Interviewer: The target is a phage tail protein from Edwardsiella piscicida: MLYKELLLKPNSSPITIDAFGQKVTIRRLTAMELMEYNNSIDAEKGNAQALSELGVNLFLSALVHRDGSKPSPKELPTAAQVLSCQAQADILQAVTDVQRHSYGTLEEAKKN

The starting minibinder is: GSDEEDRALFALFILIFNEIMREALRARANADPEDEDDEELGEEDVWDEAEELFERVIRILRSR

Here is the predicted structure of the unmutated complex.
């Protein structure tokens, strides 16, 4: 098997977390996805609504079914809907859980 | 707080945590045990500071 095949096979590493009082499954985001998020945040400085939606969309983009399969767009709310229905502390927890899982630090945070 | 104040505070925290992620990545990229520049925070120290700030921010958001 070629290194090209081995090194490009994604390791999504789905885990179950508590978000919004429910058990949900999140994957690890790729390095490209995290870089694009960082750049989008920088581009939207001064725009509170855009920044808030970027954060929620990061979390939504990480959601997968328990088997790691991607949910269809119809299965997900919009960022605006989440912002209108959920407490900001709970949203921030969900967003940072995705970030921590993607950078490989979530398991250490949970032990504390 | 007003809904506008709450949204502004949330957006500020999104910005802050994005910057923290950058600091952690810079610390990871600059990790060199033989480097004389030991005054910069290591990656683990950045994550420890982030966790403390995160818990304080969550407490603030829940109190509103």

Designer: All structures and outcomes here are computed rather than measured, so real binding may differ.

Interviewer: The first design is R7L. In the binder's first helix, Arg7 only grazes the target's Ala48, Gln49, Ser52 and Gln88. What happens?

Designer: The substitution is computed to be favorable and enters the parent sequence. Leu7 packs against Ala48 and Gln49, probably because a compact hydrophobic side chain suits this uncharged patch.

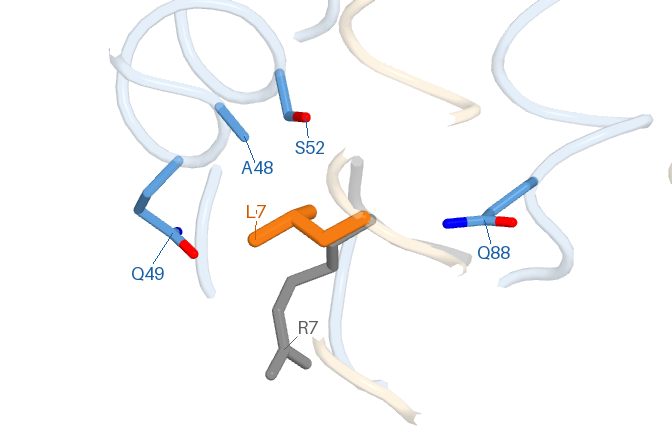
R7L beside target Ala48, Gln49, Ser52 and Gln88, with the old side chain gray, the new one orange and target residues blue. In every panel, a dashed line is a polar contact in that particular model; the discussion ignores those that don't recur across predictions.

Interviewer: Next is F13Y/F54Y/I58Y. Phe13 brushes the target's Leu92. In the second helix, Phe54 rests on Leu92, Gln93 and Thr96, and Ile58 on Ala89 and Leu92.

Designer: Predicted affinity is much higher, and all three carry forward. Tyr13 packs on Leu92 and hydrogen-bonds to Thr96, while Tyr54 and Tyr58 keep their predecessors' partners. Tyrosine plausibly suits a hydrophobic patch with polar edges, though the individual contributions are unresolved.

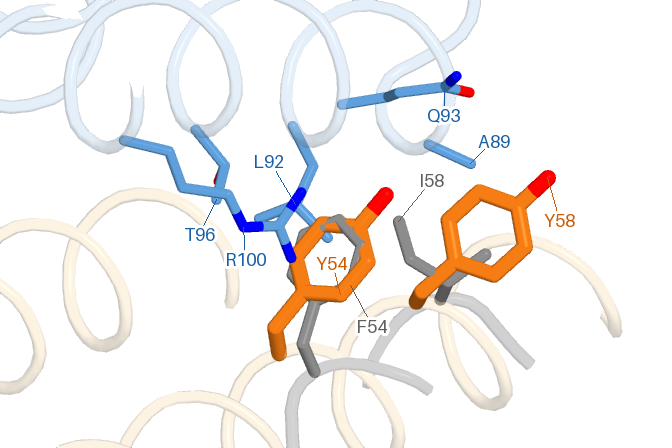
F54Y and I58Y with target Ala89, Leu92, Gln93, Thr96 and Arg100.

Interviewer: What about F10Y/Y13Q? Phe10 sits among the target's Ser52, Gln88, Ile91 and Leu92, and Tyr13 touches Leu92 and Thr96.

Designer: This is a far poorer predicted binder, with no reliable placement on the target, so the parent sequence stays. Burying a hydroxyl at position 10 or losing the ring at 13 could each be responsible.

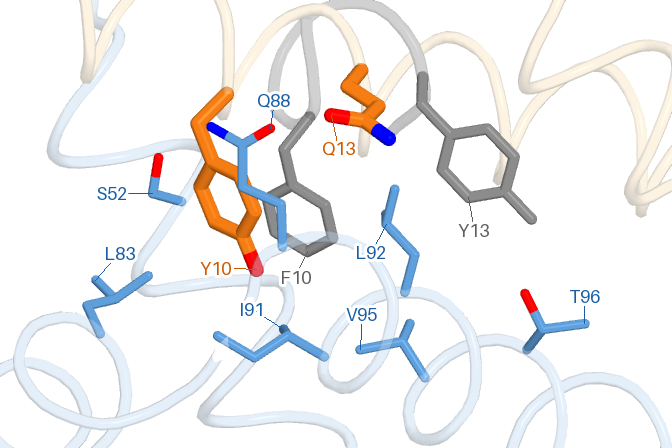
F10Y and Y13Q with target Ser52, Leu83, Gln88, Ile91, Leu92, Val95 and Thr96.

Interviewer: E44Q/W47D changes the second helix, where Glu44 skims the target's Lys110 and Trp47 lies against Tyr103.

Designer: The predicted effect is strongly negative, and the pair is dropped. The binding mode becomes uncertain. Exchanging a large aromatic surface for a small charged group may be costly, but E44Q could contribute.

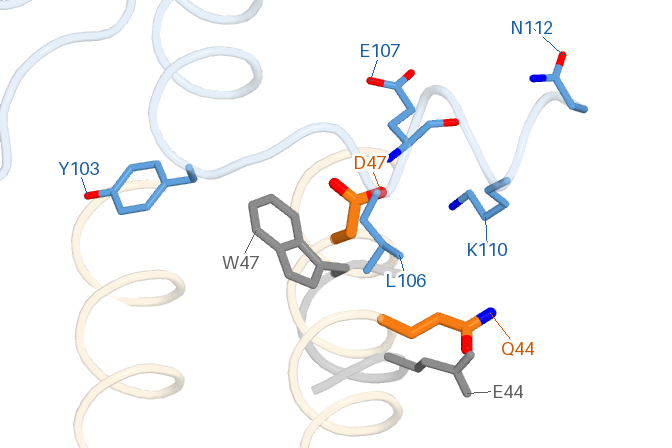
E44Q and W47D with target Tyr103, Leu106, Glu107, Lys110 and Asn112.

Interviewer: And Y54W alone? Tyr54 covers the target's Leu92, Gln93 and Thr96.

Designer: It is predicted to be severely damaging, so Tyr54 remains. No dependable complex emerges. Since phenylalanine and tyrosine both fit here, tryptophan's double ring is probably too bulky.

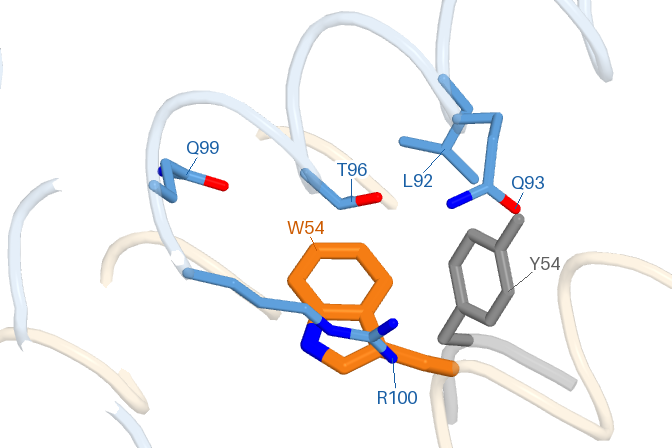
Y54W with target Leu92, Gln93, Thr96, Gln99 and Arg100.

Interviewer: Then comes F17Y/D32A. Phe17 contacts the target's Thr96 and Gln99, while Asp32, in the binder's loop, has no lasting contact.

Designer: The pair is predicted to be advantageous and joins the parent sequence. Tyr17 keeps the same partners, and Ala32 stays off the target. A hydroxyl may suit those polar neighbors, but the contacts don't explain the gain.

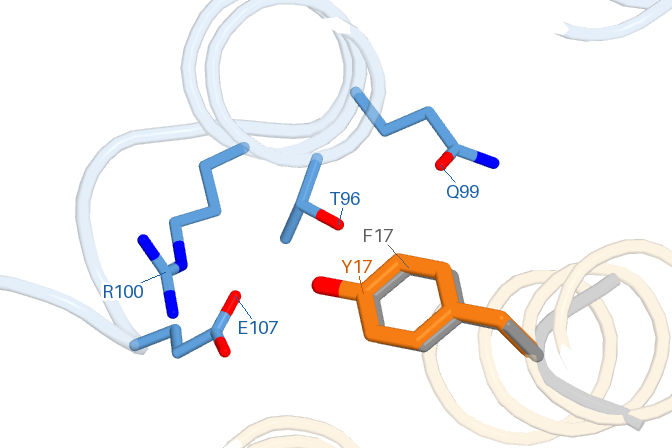
F17Y with target Thr96, Gln99, Arg100 and Glu107.

Interviewer: How does F10A/E43I/E44Q fare? Phe10 nestles against the target's Ser52, Gln88, Ile91 and Leu92, Glu43 has no stable partner, and Glu44 now forms a salt bridge with Lys110.

Designer: Predicted affinity is far lower, and none is kept. The binder has no convincing position. Alanine would leave Phe10's hydrophobic site largely empty, although losing the salt bridge may also matter.

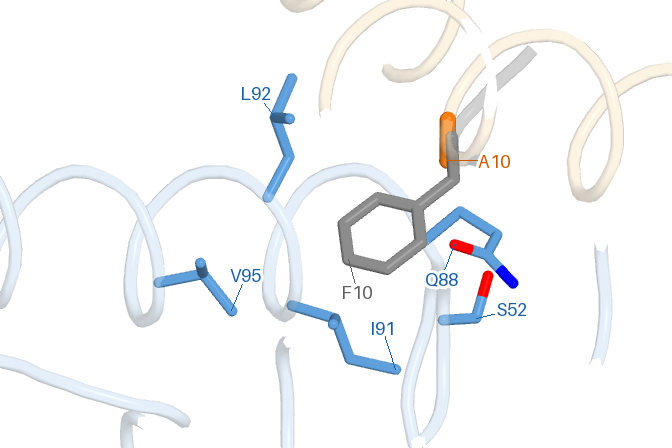
F10A with target Ser52, Gln88, Ile91, Leu92 and Val95.

Interviewer: Consider L15V/L25A/A31L. Leu15 leans on the target's Lys45 and Leu25 on Tyr103, while Ala31 in the loop has no regular contact.

Designer: This is a better predicted binder and becomes the parent sequence. Val15 packs on Leu51, Ala25 still meets Tyr103, and Leu31 stays clear. The binder's Asn18 also gains contact with Tyr37, and its Arg28 hydrogen-bonds to the Gly104 backbone. Smaller side chains may let the helix settle more snugly, though no substitution is isolated.

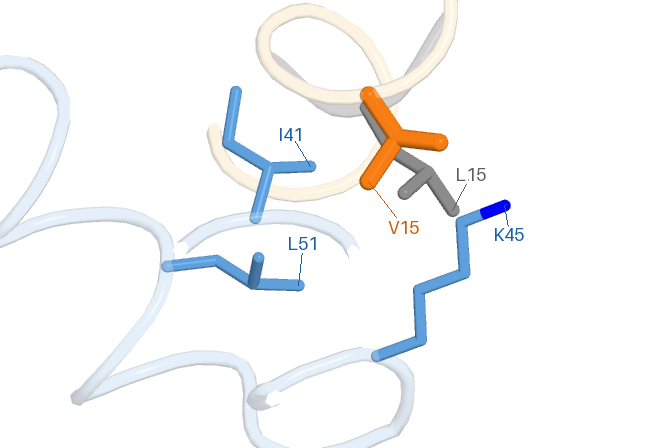
L15V with target Ile41, Lys45 and Leu51.

Interviewer: Now E43V/Y54W/L61D. Glu43 lightly touches the target's Leu106, Tyr54 lies over Leu92, Gln93 and Thr96, and Leu61 packs on Gln88, Ala89 and Leu92.

Designer: The combination is computed to be very unfavorable and is discarded. Its docking is unresolved. Y54W alone may account for that, though a charge beside Leu92 could add to the cost.

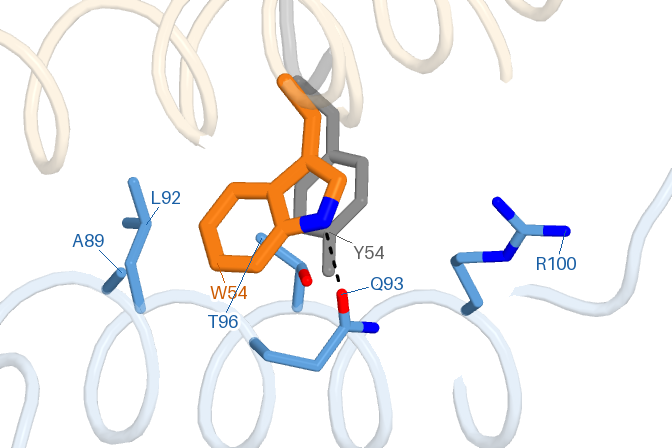
Y54W with target Ala89, Leu92, Gln93, Thr96 and Arg100.

Interviewer: E51D shortens the binder's Glu51, which forms a salt bridge with the target's Arg100.

Designer: It is predicted to be tolerated, with no gain, so Glu51 stays. Asp51 retains the bridge, presumably because the flexible arginine can reach either acid.

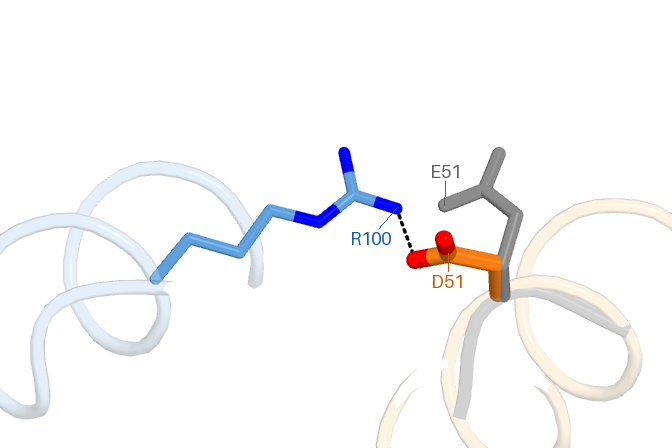
E51D with target Arg100.

Interviewer: And L41D/E51D/V57T? Leu41 in the loop has no steady partner, Glu51 pairs with the target's Arg100, and Val57 touches Leu92.

Designer: Predicted affinity is about the same, and the parent sequence stands. Asp41 remains off the interface, Asp51 holds the bridge, and Thr57 packs on Leu92, likely because it shares valine's branched shape.

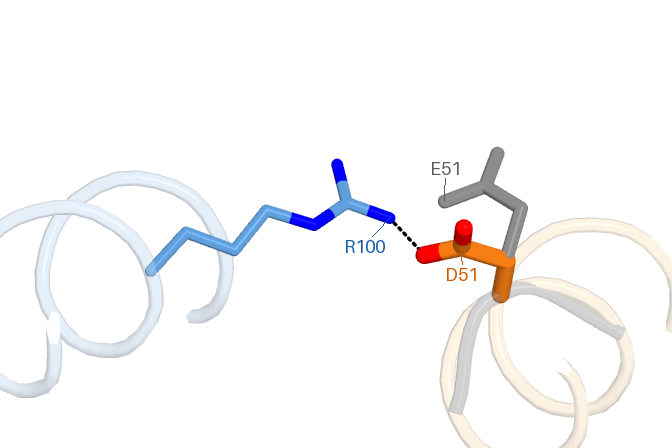
E51D with target Arg100.

Interviewer: What does Y13M do? Tyr13 packs on the target's Leu92 and hydrogen-bonds to Thr96.

Designer: The predicted effect is sharply negative, so Tyr13 is retained. Met13 still reaches Leu92, but the hydrogen bond disappears. Other contacts shift, with the binder's Ile14 and Asn18 leaving Ile41, and its Val57 leaving Leu92. Tyrosine's rigid ring and hydroxyl together appear to anchor the helix.

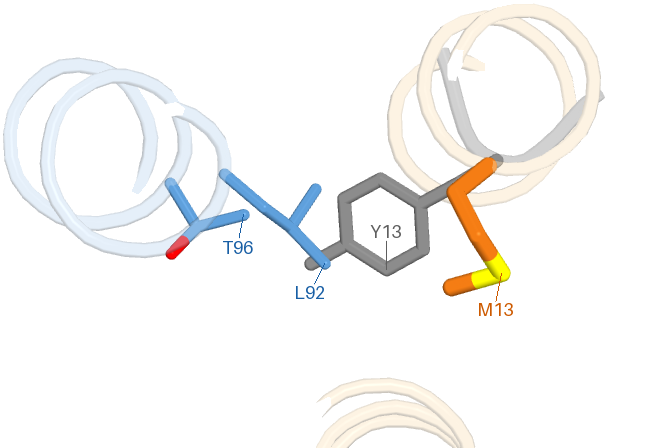
Y13M with target Leu92 and Thr96.

Interviewer: Take N18S/R22F. Asn18 packs on the target's Tyr37 and Ile41 and hydrogen-bonds to Asn38. Arg22 rests on Asn38 and forms a salt bridge with Asp42.

Designer: That is a poorer predicted binder and is set aside. Ser18 hydrogen-bonds to Tyr37 and Gln99 but loses Ile41 and Asn38. Phe22 still touches Asn38 but cannot pair with Asp42, a plausible source of the decline.

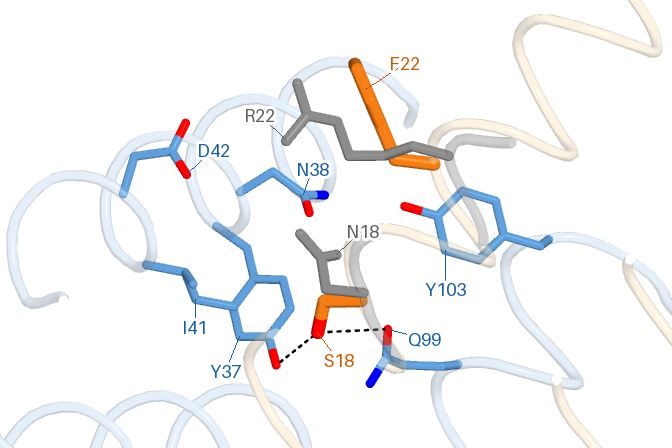
N18S and R22F with target Tyr37, Asn38, Ile41, Asp42, Gln99 and Tyr103.

Interviewer: In A8K/V57T, Ala8 starts with only a glancing contact to the target's Ala48, and Val57 lies against Leu92.

Designer: The predicted effect is neutral, and neither is adopted. Lys8 is equally peripheral and Thr57 preserves the packing, so the interface seems to change little.

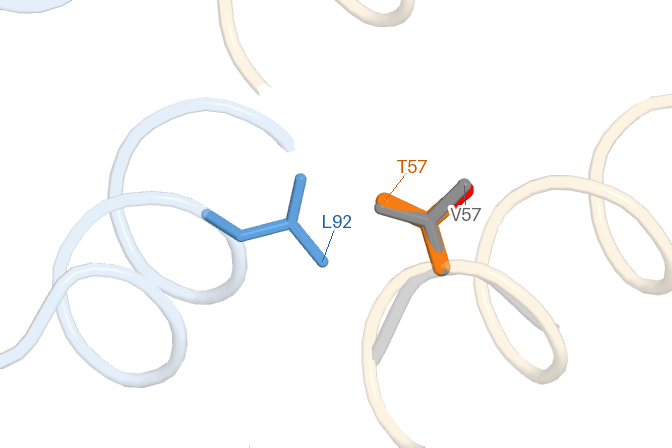
V57T with target Leu92.

Interviewer: What about D6A, where Asp6 just brushes the target's Gln88?

Designer: Predicted affinity is essentially unchanged, and Asp6 stays. Ala6 makes the same faint contact, suggesting the charge contributes little.

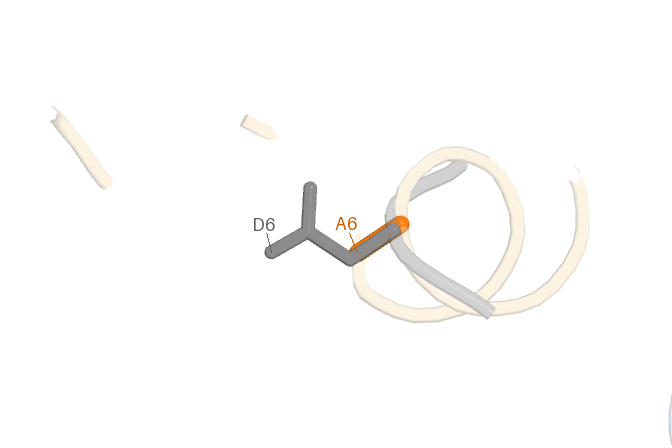
D6A, with no target residue near enough to be drawn.

Interviewer: And E5R/A8K/N18A? Glu5 has no persistent contact, Ala8 grazes the target's Ala48, and Asn18 engages Tyr37, Asn38 and Ile41.

Designer: These are predicted to be tolerated, without benefit, and are not carried forward. Arg5 stays away and Lys8 remains marginal. Ala18 loses the hydrogen bond and only skims Tyr37, Asn38, Ile41 and Gln99. Asn18 therefore seems dispensable, which points tentatively to R22F as the liability in N18S/R22F.

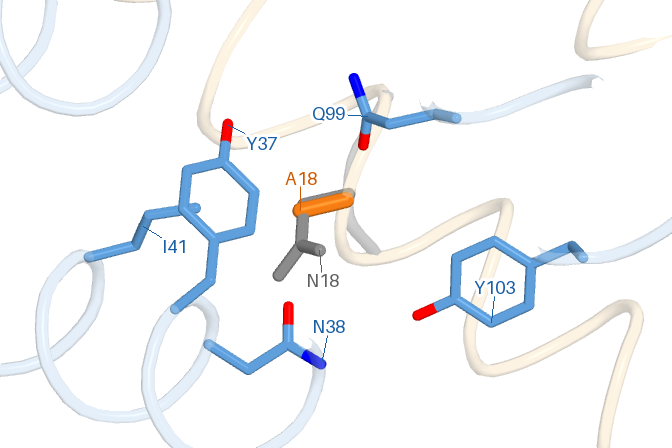
N18A with target Tyr37, Asn38, Ile41, Gln99 and Tyr103.

Interviewer: Which design is best overall?

Designer: The one carrying R7L/F13Y/L15V/F17Y/L25A/A31L/D32A/F54Y/I58Y, a far better predicted binder than the start, with a confidently modelled interface: GSDEEDLALFALYIVIYNEIMREAARARANLAPEDEDDEELGEEDVWDEAEELYERVYRILRSR

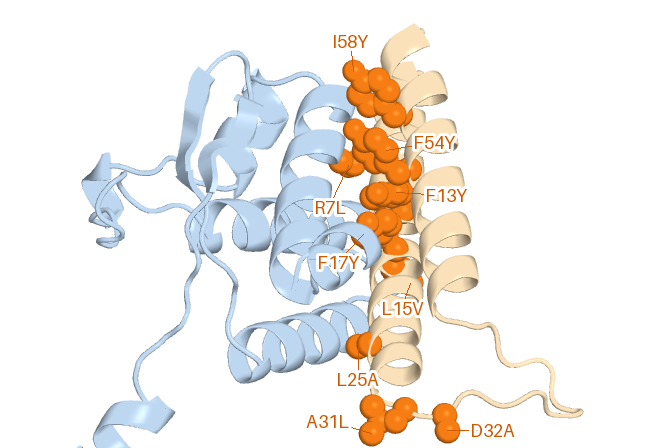
The final complex, with the target pale blue, the binder pale orange and side chains that differ from the start as orange spheres.

Interviewer: So what does this target want from a binder?

Designer: The predictions favor surrounding the target's Leu92 with the binder's Phe10, Tyr13, Tyr54, Tyr58 and Leu61, plus valine or threonine at 57. The clearest preferences are tyrosine at 13, reaching Thr96, and a single ring at 54.

Around that core, they favor leucine at 7 and, as parts of combined changes, tyrosine at 17 and smaller hydrophobic residues at 15 and 25. The best design also keeps Trp47 against target residues 104 to 106, Arg22 opposite Asp42, and an acid at 51 facing Arg100. Binder positions 5, 6, 8, 18 and 41 look permissive.

The predictions argue most directly against Y13M and Y54W. Replacing Phe10, Arg22, Glu44, Trp47 or Leu61 also looks risky, although that evidence comes only from designs with several substitutions.